Antibody Fv variants against a DUF1653 protein

The target was a DUF1653 domain-containing protein from Alphaproteobacteria: MGIEGRFLDRFHRLPNGYCLGRYQGRRWGVTKKAAKDERRFWLYAEELGGSDFVSLNLYRGSQGRFYLRPCEMAEAKVRRFVLGFHPEPHRIS

The starting Fv, numbered sequentially along each chain, was: VH: QVQLVQSGAEVKKPGASVKVSCKAFGYTFTHHAIHWVRQAPGQGLEWVGWIRAINGKTNYAQKFQGRVTMTRDTSISTAYMELSRLRSDDTAVYYCARRGQESTTLDIWGQGTMVTVSS VL: DIQMTQSPSSVSASVGDRVTIACRASESIYNFLNWYQQRPGKAPQLLIYAAEFLESGVPSRFSGSGSGTDFTLTINSLQPEDFATYYCQQNHGSLKTFGGGTKLEIK

Predicted complex (target, then binder):
């Protein structure tokens, strides 16, 4: 339960929409979406300059429990990404 | 308009092969998997397998291992299912369906392709 | 391999009735259960996903519930267009198995 709490905390702190950041020393682009009901979430991330990616859904059930659904990849992979991704500060461009 | 359009009905003899096509419209084909599901007359739905459009990776139900081949051509946004060594109990409507991103559901279905296997 | 058992196999009901259809998994599938509706001669259509979320355009008289191994689909105030066959599908394991279906017939 404590590990689940850390995952959810990190996940929900990600900005909605697109952001840049770093994971394991590489640059990544991450898109997070939340449905209006705040019960359905989607995340897609891709390594910039590489071919790696992360994709997952997160659902909050009517009883408040969260369910993590990786998209055709290991749960450990998507969890490590969310826990280890560091958004970069907003840049003026 | 998001849709999947399948090839027309086929009549085959036992021992032959059939290849059904499924062309995608209105969405980015490579972002989704295509599942194949069949339904024998008067019977329930039976999952055959999926193909991931981006890289061609497949996963087949055990019952079909060795007889089914799923492929795709990303240049024309089309998935294919080929079933070999046909038997009379392969007579069914064969559906393709897109796997949605939001829920890993089959959210868009083709119209179905009747494959009849008779001697 | 995860087996899905639907009950009943058929149900006879009248317009306006409340109908409940059950689906049981042979092992926990968490909330990764979908419901499909199939009208005669038509392709199946997604109705509910992740046990309880309605697909866009699905009337609010439909609802889904459950987690783990036991799931239900409920139709409140049955309408003529609801006479169809309903399938559950587990989406937890690598094989995406369907239940045997429940045919909803007019009484």
């Amino acid at each position: 339960m404590g590990i689940e709490g850390r995952f959810l905390d990190r996940f929900h702190r990600l900005p909605n929409g697109y952001c840049l950041g770093r994971y394991q020393g590489r640059r990544w682009g991450v898109t997070k979406k939340a449905a209006k009901d705040e019960r359905r979430f989607w995340l897609y991330a891709e390594e910039l300059g590489g071919s790696d990616f992360v994709s997952l859904n997160l659902y909050r059930g009517s009883q408040g429990r969260f369910y993590l659904r990786p998209c055709e990849m290991a749960e450990a992979k998507v969890r490590r990404f969310v826990l280890g991704f560091h958004p970069e500060p907003h840049r003026i461009s | 308009q998001v849709q999947l359009v399948q090839s027309g009905a086929e009549v085959k003899k036992p021992g032959a092969s059939v290849k059904v096509s499924c062309k995608a419209f209105g969405y980015t084909f490579t972002h989704h998997a295509i599942h194949w599901v069949r339904q024998a007359p008067g019977q329930g739905l039976e999952w055959v397998g999926w193909i991931r459009a981006i890289n061609g990776k497949t996963n087949y139900a055990q019952k079909f291992q060795g007889r089914v081949t799923m492929t795709r051509d990303t240049s024309i946004s089309t998935a294919y299912m080929e079933l070999s060594r046909l038997r009379s109990d392969d007579t069914a409507v064969y559906y393709c369906a897109r796997r949605g991103q939001e829920s890993t559901t089959l959210d868009i279905w083709g119209q179905g392709t009747m494959v009849t296997v008779s001697s | 391999d995860i087996q899905m058992t639907q009950s009943p196999s058929s149900v006879s009901a009248s317009v306006g009735d409340r109908v409940t259809i059950a689906c049981r998994a042979s092992e926990s599938i968490y909330n990764f259960l979908n419901w499909y509706q199939q009208r005669p001669g038509k392709a199946p259509q997604l109705l509910i996903y992740a046990a309880e979320f309605l697909e866009s355009g699905v009337p609010s008289r439909f609802s889904g519930s459950g987690s783990g191994t036991d799931f239900t689909l409920t139709i409140n105030s049955l309408q003529p267009e609801d006479f169809a066959t309903y399938y559950c599908q587990q989406n937890h394991g690598s094989l995406k198995t369907f239940g045997g279906g429940t045919k909803l017939e007019i009484k």

All structures, and all gains, losses and neutral effects described here, were computed rather than measured.

1. Light N31D/F53N changed N31, which lay against target Y67, and F53, which touched target R39, R40 and Y59. The result was a large predicted loss of binding. The variant could not be placed reliably on the target, so neither mutation could be singled out, though removing a well-packed ring was a plausible cause.

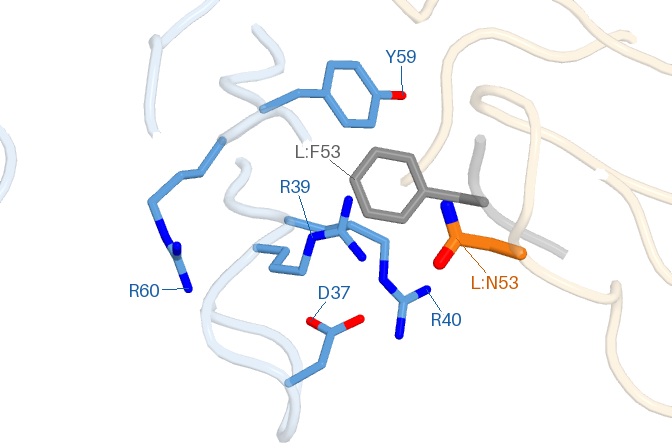
Light F53N is shown near target R39, R40 and Y59, with the old side chain gray, the new one orange and target residues blue. Throughout, dashed lines are the polar contacts of just the one model drawn; the text goes by what most predictions agree on, which may be fewer bonds.

2. Light Y49H/E52S replaced framework Y49, which hydrogen-bonded to target R40 and rested on R40 and Y59, and E52, which formed a salt bridge with target R39 and a hydrogen bond to the S62 backbone. The pair was predicted to diminish binding sharply. No dependable complex emerged. Serine lacks glutamate's charge and histidine has a smaller ring than tyrosine, so both may have suited these arginines poorly.

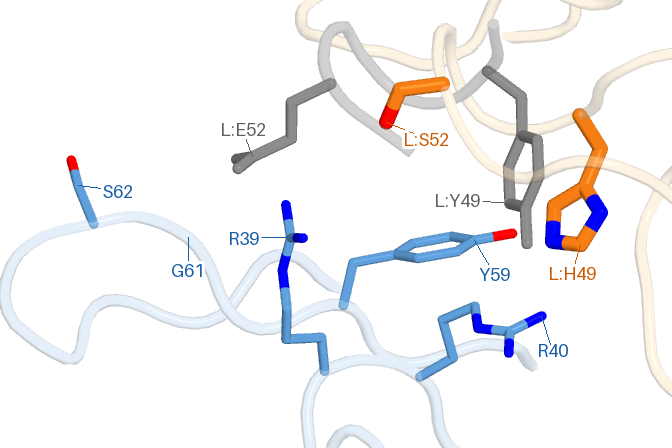
Light Y49H/E52S is shown with target R39, R40, Y59 and S62.

3. Heavy H31K/I54K altered two residues without steady target contacts. It was predicted to boost binding and became the parent sequence. Heavy K54 formed a salt bridge with target E46 and leaned on target F53, while heavy K31 only grazed target Y44. Lysine's charged tip and hydrocarbon stem probably suited the adjacent acid and ring, although K54 was not tested alone.

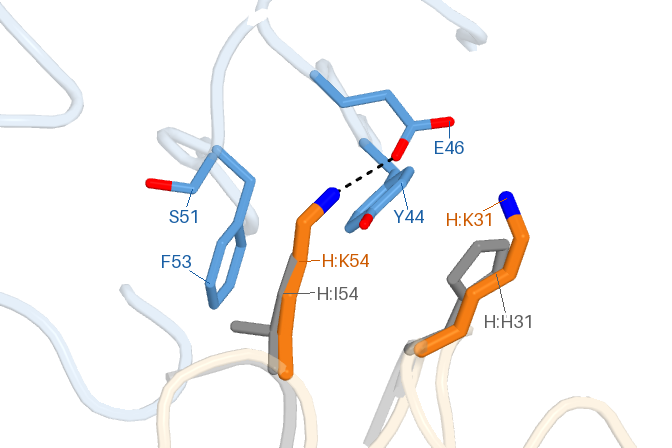
Heavy H31K/I54K is shown near target Y44, E46 and F53, with the old binder overlaid on the new pose.

4. In light F53D/H92Y, the original F53 contacted target R39, R40 and Y59, whereas H92 just brushed target R69. Predicted binding fell steeply. With no trustworthy pose, the new contacts were unknown; an acid may have been a poor substitute for the ring even beside arginines.

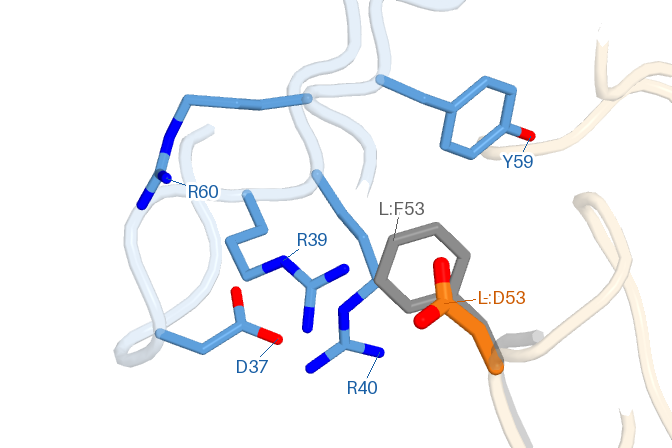
Light F53D is shown near target R39, R40 and Y59, with the variant overlaid on the earlier pose.

5. Light N31W/E52N exchanged the asparagine beside target Y67 and the glutamate bonded to target R39 and S62. A large predicted loss followed, and the binding geometry was uncertain. Tryptophan's bulk, the missing negative charge or both could have been responsible.

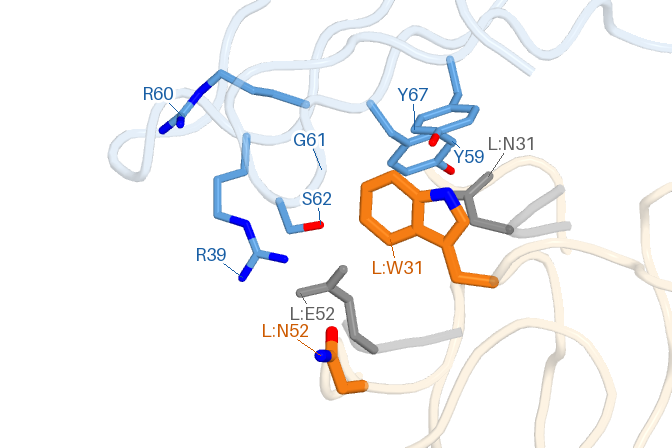
Light N31W/E52N is shown with target R39, Y59, S62 and Y67.

6. Heavy T104S/light K96V changed a threonine touching target N57 and R69 and a lysine close to that same positively charged R69. This gave a predicted gain, and both mutations were kept. Heavy S104 made a backbone hydrogen bond with target N57, and light V96 had no steady contact. Heavy S103 gained a backbone hydrogen bond with target Y59, and light N91 settled against R69. Relief of charge repulsion may have helped, but could not be separated from the serine's effect.

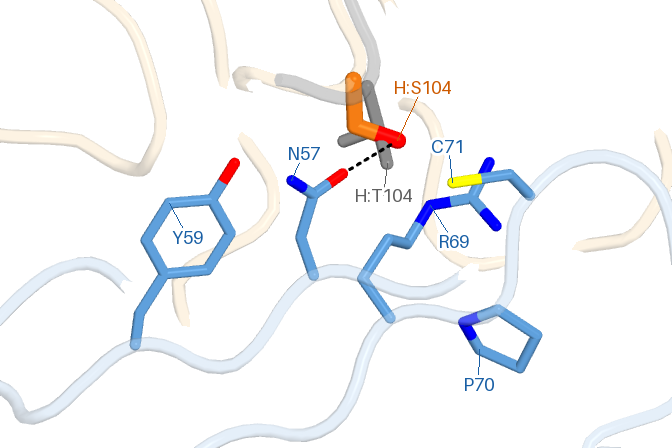
Heavy T104S is shown with target N57, Y59 and R69.

7. Heavy S104N/light Y30F replaced the serine bonded to target N57 and a tyrosine lying against target R65 and Y67. Predicted binding was essentially unchanged, and the parent sequence stayed. Heavy N104 hydrogen-bonded to N57 and touched target R69, while light F30 kept both tyrosine contacts, suggesting that the hydroxyl was dispensable.

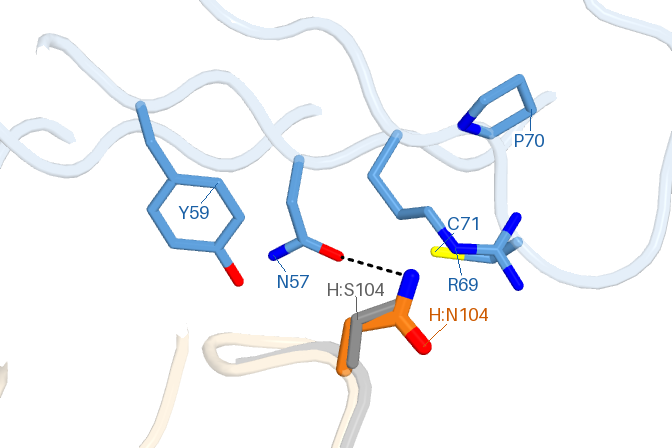
Heavy S104N is shown with target N57 and R69.

8. Heavy R99F removed an arginine that touched target C71 and E72 and formed a salt bridge with the latter. The predicted effect was neutral, and the mutation was not kept. F99 still contacted E72. Heavy Q101 traded a backbone hydrogen bond with target W42 for a hydrogen bond to S55, heavy S104 swapped its bond with target N57 for contact with R69, and light N91 hydrogen-bonded to R69. These shifts may have offset the lost salt bridge.

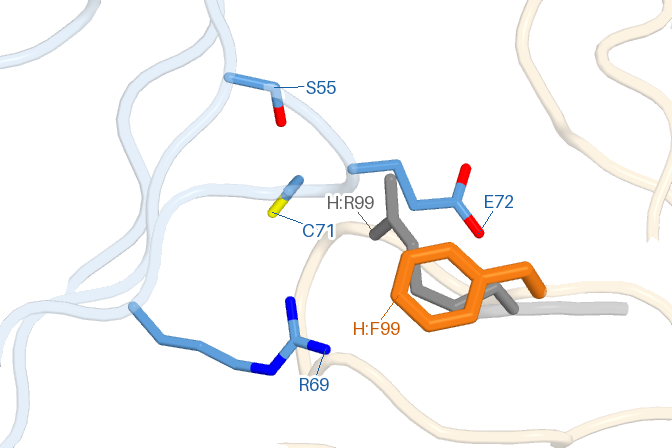
Heavy R99F is shown with target S55, R69, C71 and E72.

9. Light N31I changed only the asparagine next to target Y67. It was predicted to boost binding and joined the parent sequence. I31 reached both target Y59 and Y67, and light F32 also gained contact with Y59. A moderately sized hydrophobic side chain apparently fitted these rings better than a polar amide.

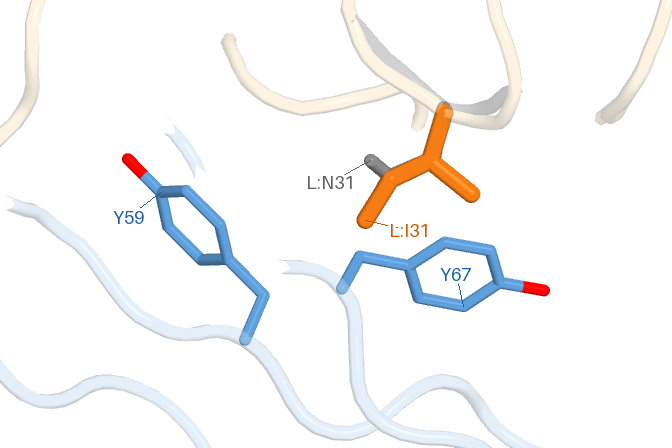
Light N31I is shown with target Y59 and Y67.

10. Light Y30W enlarged the ring resting on target R65 and Y67. The prediction showed little change, so tyrosine remained. W30 kept Y67 and exchanged R65 for target M1, seemingly an even trade.

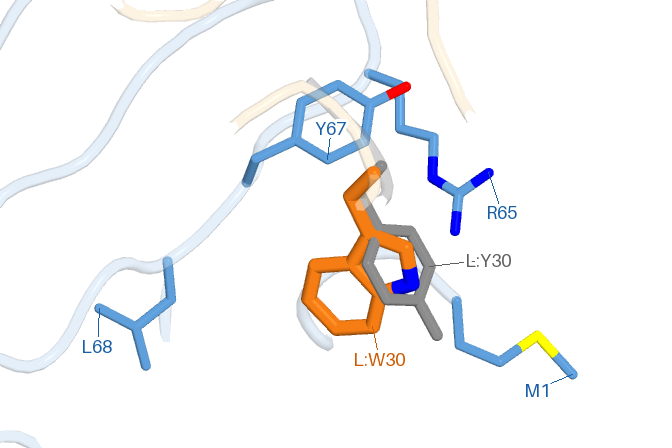
Light Y30W is shown with target M1, R65 and Y67.

11. Heavy R99G/light F53Y altered the arginine engaging target C71 and E72 and the phenylalanine against target R39, R40 and Y59. Together they were predicted to diminish binding. Heavy G99 scarcely reached E72, and light Y53 hydrogen-bonded to R39 and touched R40 but lost Y59. Heavy E102 lost a salt bridge with target K33, although heavy S103 gained a backbone hydrogen bond with target N57. Reduced packing at either mutated site could explain the result.

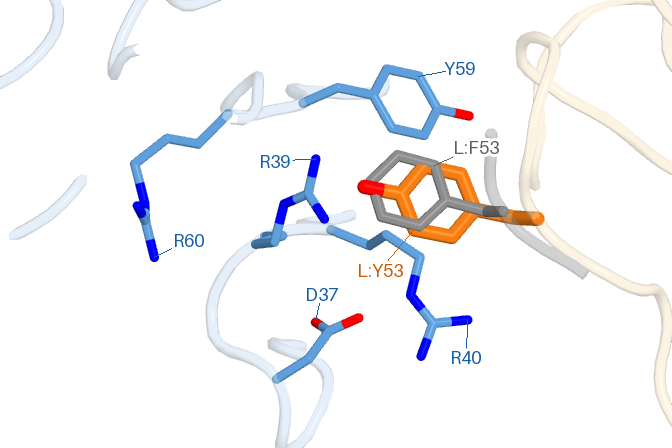
Light F53Y is shown with target R39, R40 and Y59.

12. Light I31F/A50L enlarged two residues touching target Y59, with I31 also touching Y67. The predicted loss was large. F31 added target G61 and L50 added target R40, but light Y49 lost its packing against R40 and Y59, and light F53 lost Y59. The extra bulk probably crowded out these neighbors.

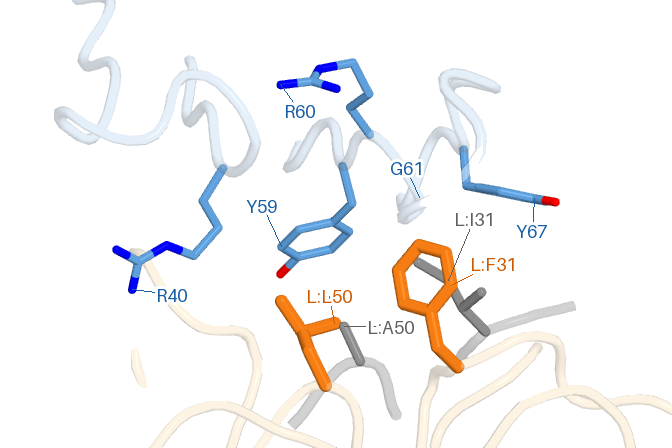
Light I31F/A50L is shown with target R40, Y59, G61 and Y67.

13. Heavy S103Y/light F53Y replaced a serine with a backbone hydrogen bond to target Y59 and the ring contacting target R39, R40 and Y59. Binding was predicted to diminish. Heavy Y103 lay against R40, while light Y53 touched both arginines and hydrogen-bonded to R39. Neither retained its Y59 contact, a likely cost.

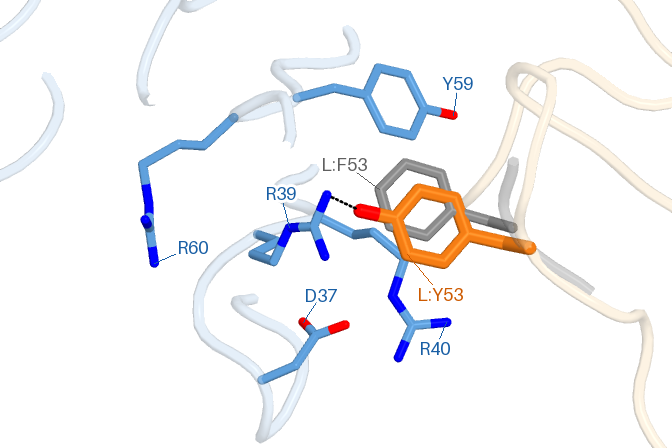
Light F53Y is shown among target D37, R39, R40 and Y59.

14. Heavy R52A/Q101I changed R52, which touched target F53 and hydrogen-bonded to the target E72 backbone, and Q101, which rested on target W42. A predicted gain made this the parent sequence. A52 contacted E72, and I101 kept W42 while adding a backbone hydrogen bond with target N57. Heavy S104 gained packing with target N57 and R69 and a hydrogen bond to R69. Meanwhile, E72 lost a hydrogen bond from heavy H35 and packing from heavy R99, and heavy E102 lost its salt bridge with target K33. A nonpolar partner for W42 and closer seating of S104 may have outweighed these losses, though neither mutation was isolated.

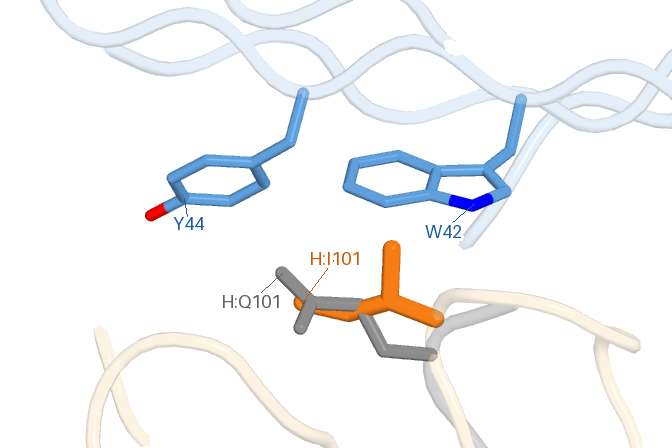
Heavy Q101I is shown with target W42 and Y44.

15. Light F32M/F53E removed two rings: F32 touched target Y59, Y67 and R69, and F53 touched target R39, R40 and Y59. The outcome was a predicted loss. M32 kept the same partners, while E53 formed a salt bridge with R39 but sat near the like-charged target D37 and gave up the ring's packing. Heavy S104 also lost its hold on R69. The new salt bridge probably could not repay these costs.

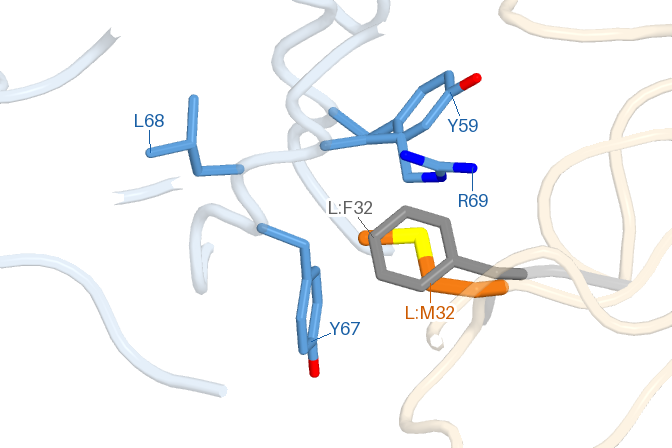
Light F32M is shown with target Y59, Y67 and R69.

Variant 14 was the best overall, carrying heavy H31K/R52A/I54K/Q101I/T104S and light N31I/K96V, with a large predicted gain over the starting Fv. Its sequence was: VH: QVQLVQSGAEVKKPGASVKVSCKAFGYTFTKHAIHWVRQAPGQGLEWVGWIAAKNGKTNYAQKFQGRVTMTRDTSISTAYMELSRLRSDDTAVYYCARRGIESSTLDIWGQGTMVTVSS VL: DIQMTQSPSSVSASVGDRVTIACRASESIYIFLNWYQQRPGKAPQLLIYAAEFLESGVPSRFSGSGSGTDFTLTINSLQPEDFATYYCQQNHGSLVTFGGGTKLEIK

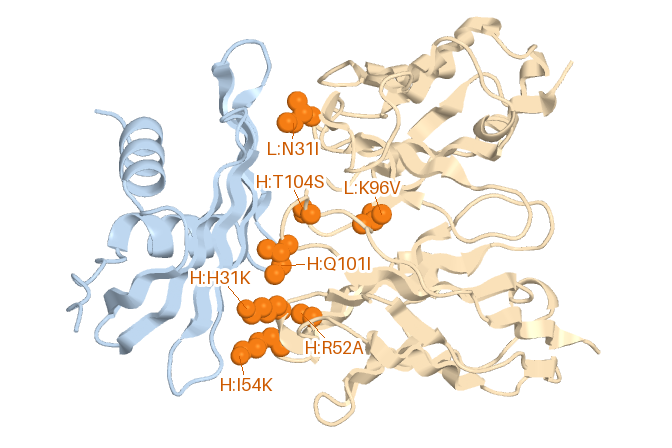
The final complex is shown with the target pale blue, the binder pale orange and side chains differing from the start as orange spheres.

On the light chain, the predictions favored close hydrophobic packing around target R40, Y59 and Y67: isoleucine at 31, a small A50 and rings at 32, 49 and 53, with acidic E52 facing target R39. Light position 30 accepted each aromatic residue tried. On the heavy chain, they favored K54 beside target E46 and F53, a small residue at 52 together with a hydrophobic 101 against target W42, and backbone hydrogen bonds from 101–103 to target N57 and Y59. Heavy 104 accommodated serine or asparagine, and heavy 99 arginine or phenylalanine.

The predictions argued against extra bulk at light 31 and 50, positive charge at light 96 near target R69, and replacing light Y49, E52 or F53, even with tyrosine at 53. These cautions all came from paired mutations, leaving each position's share uncertain.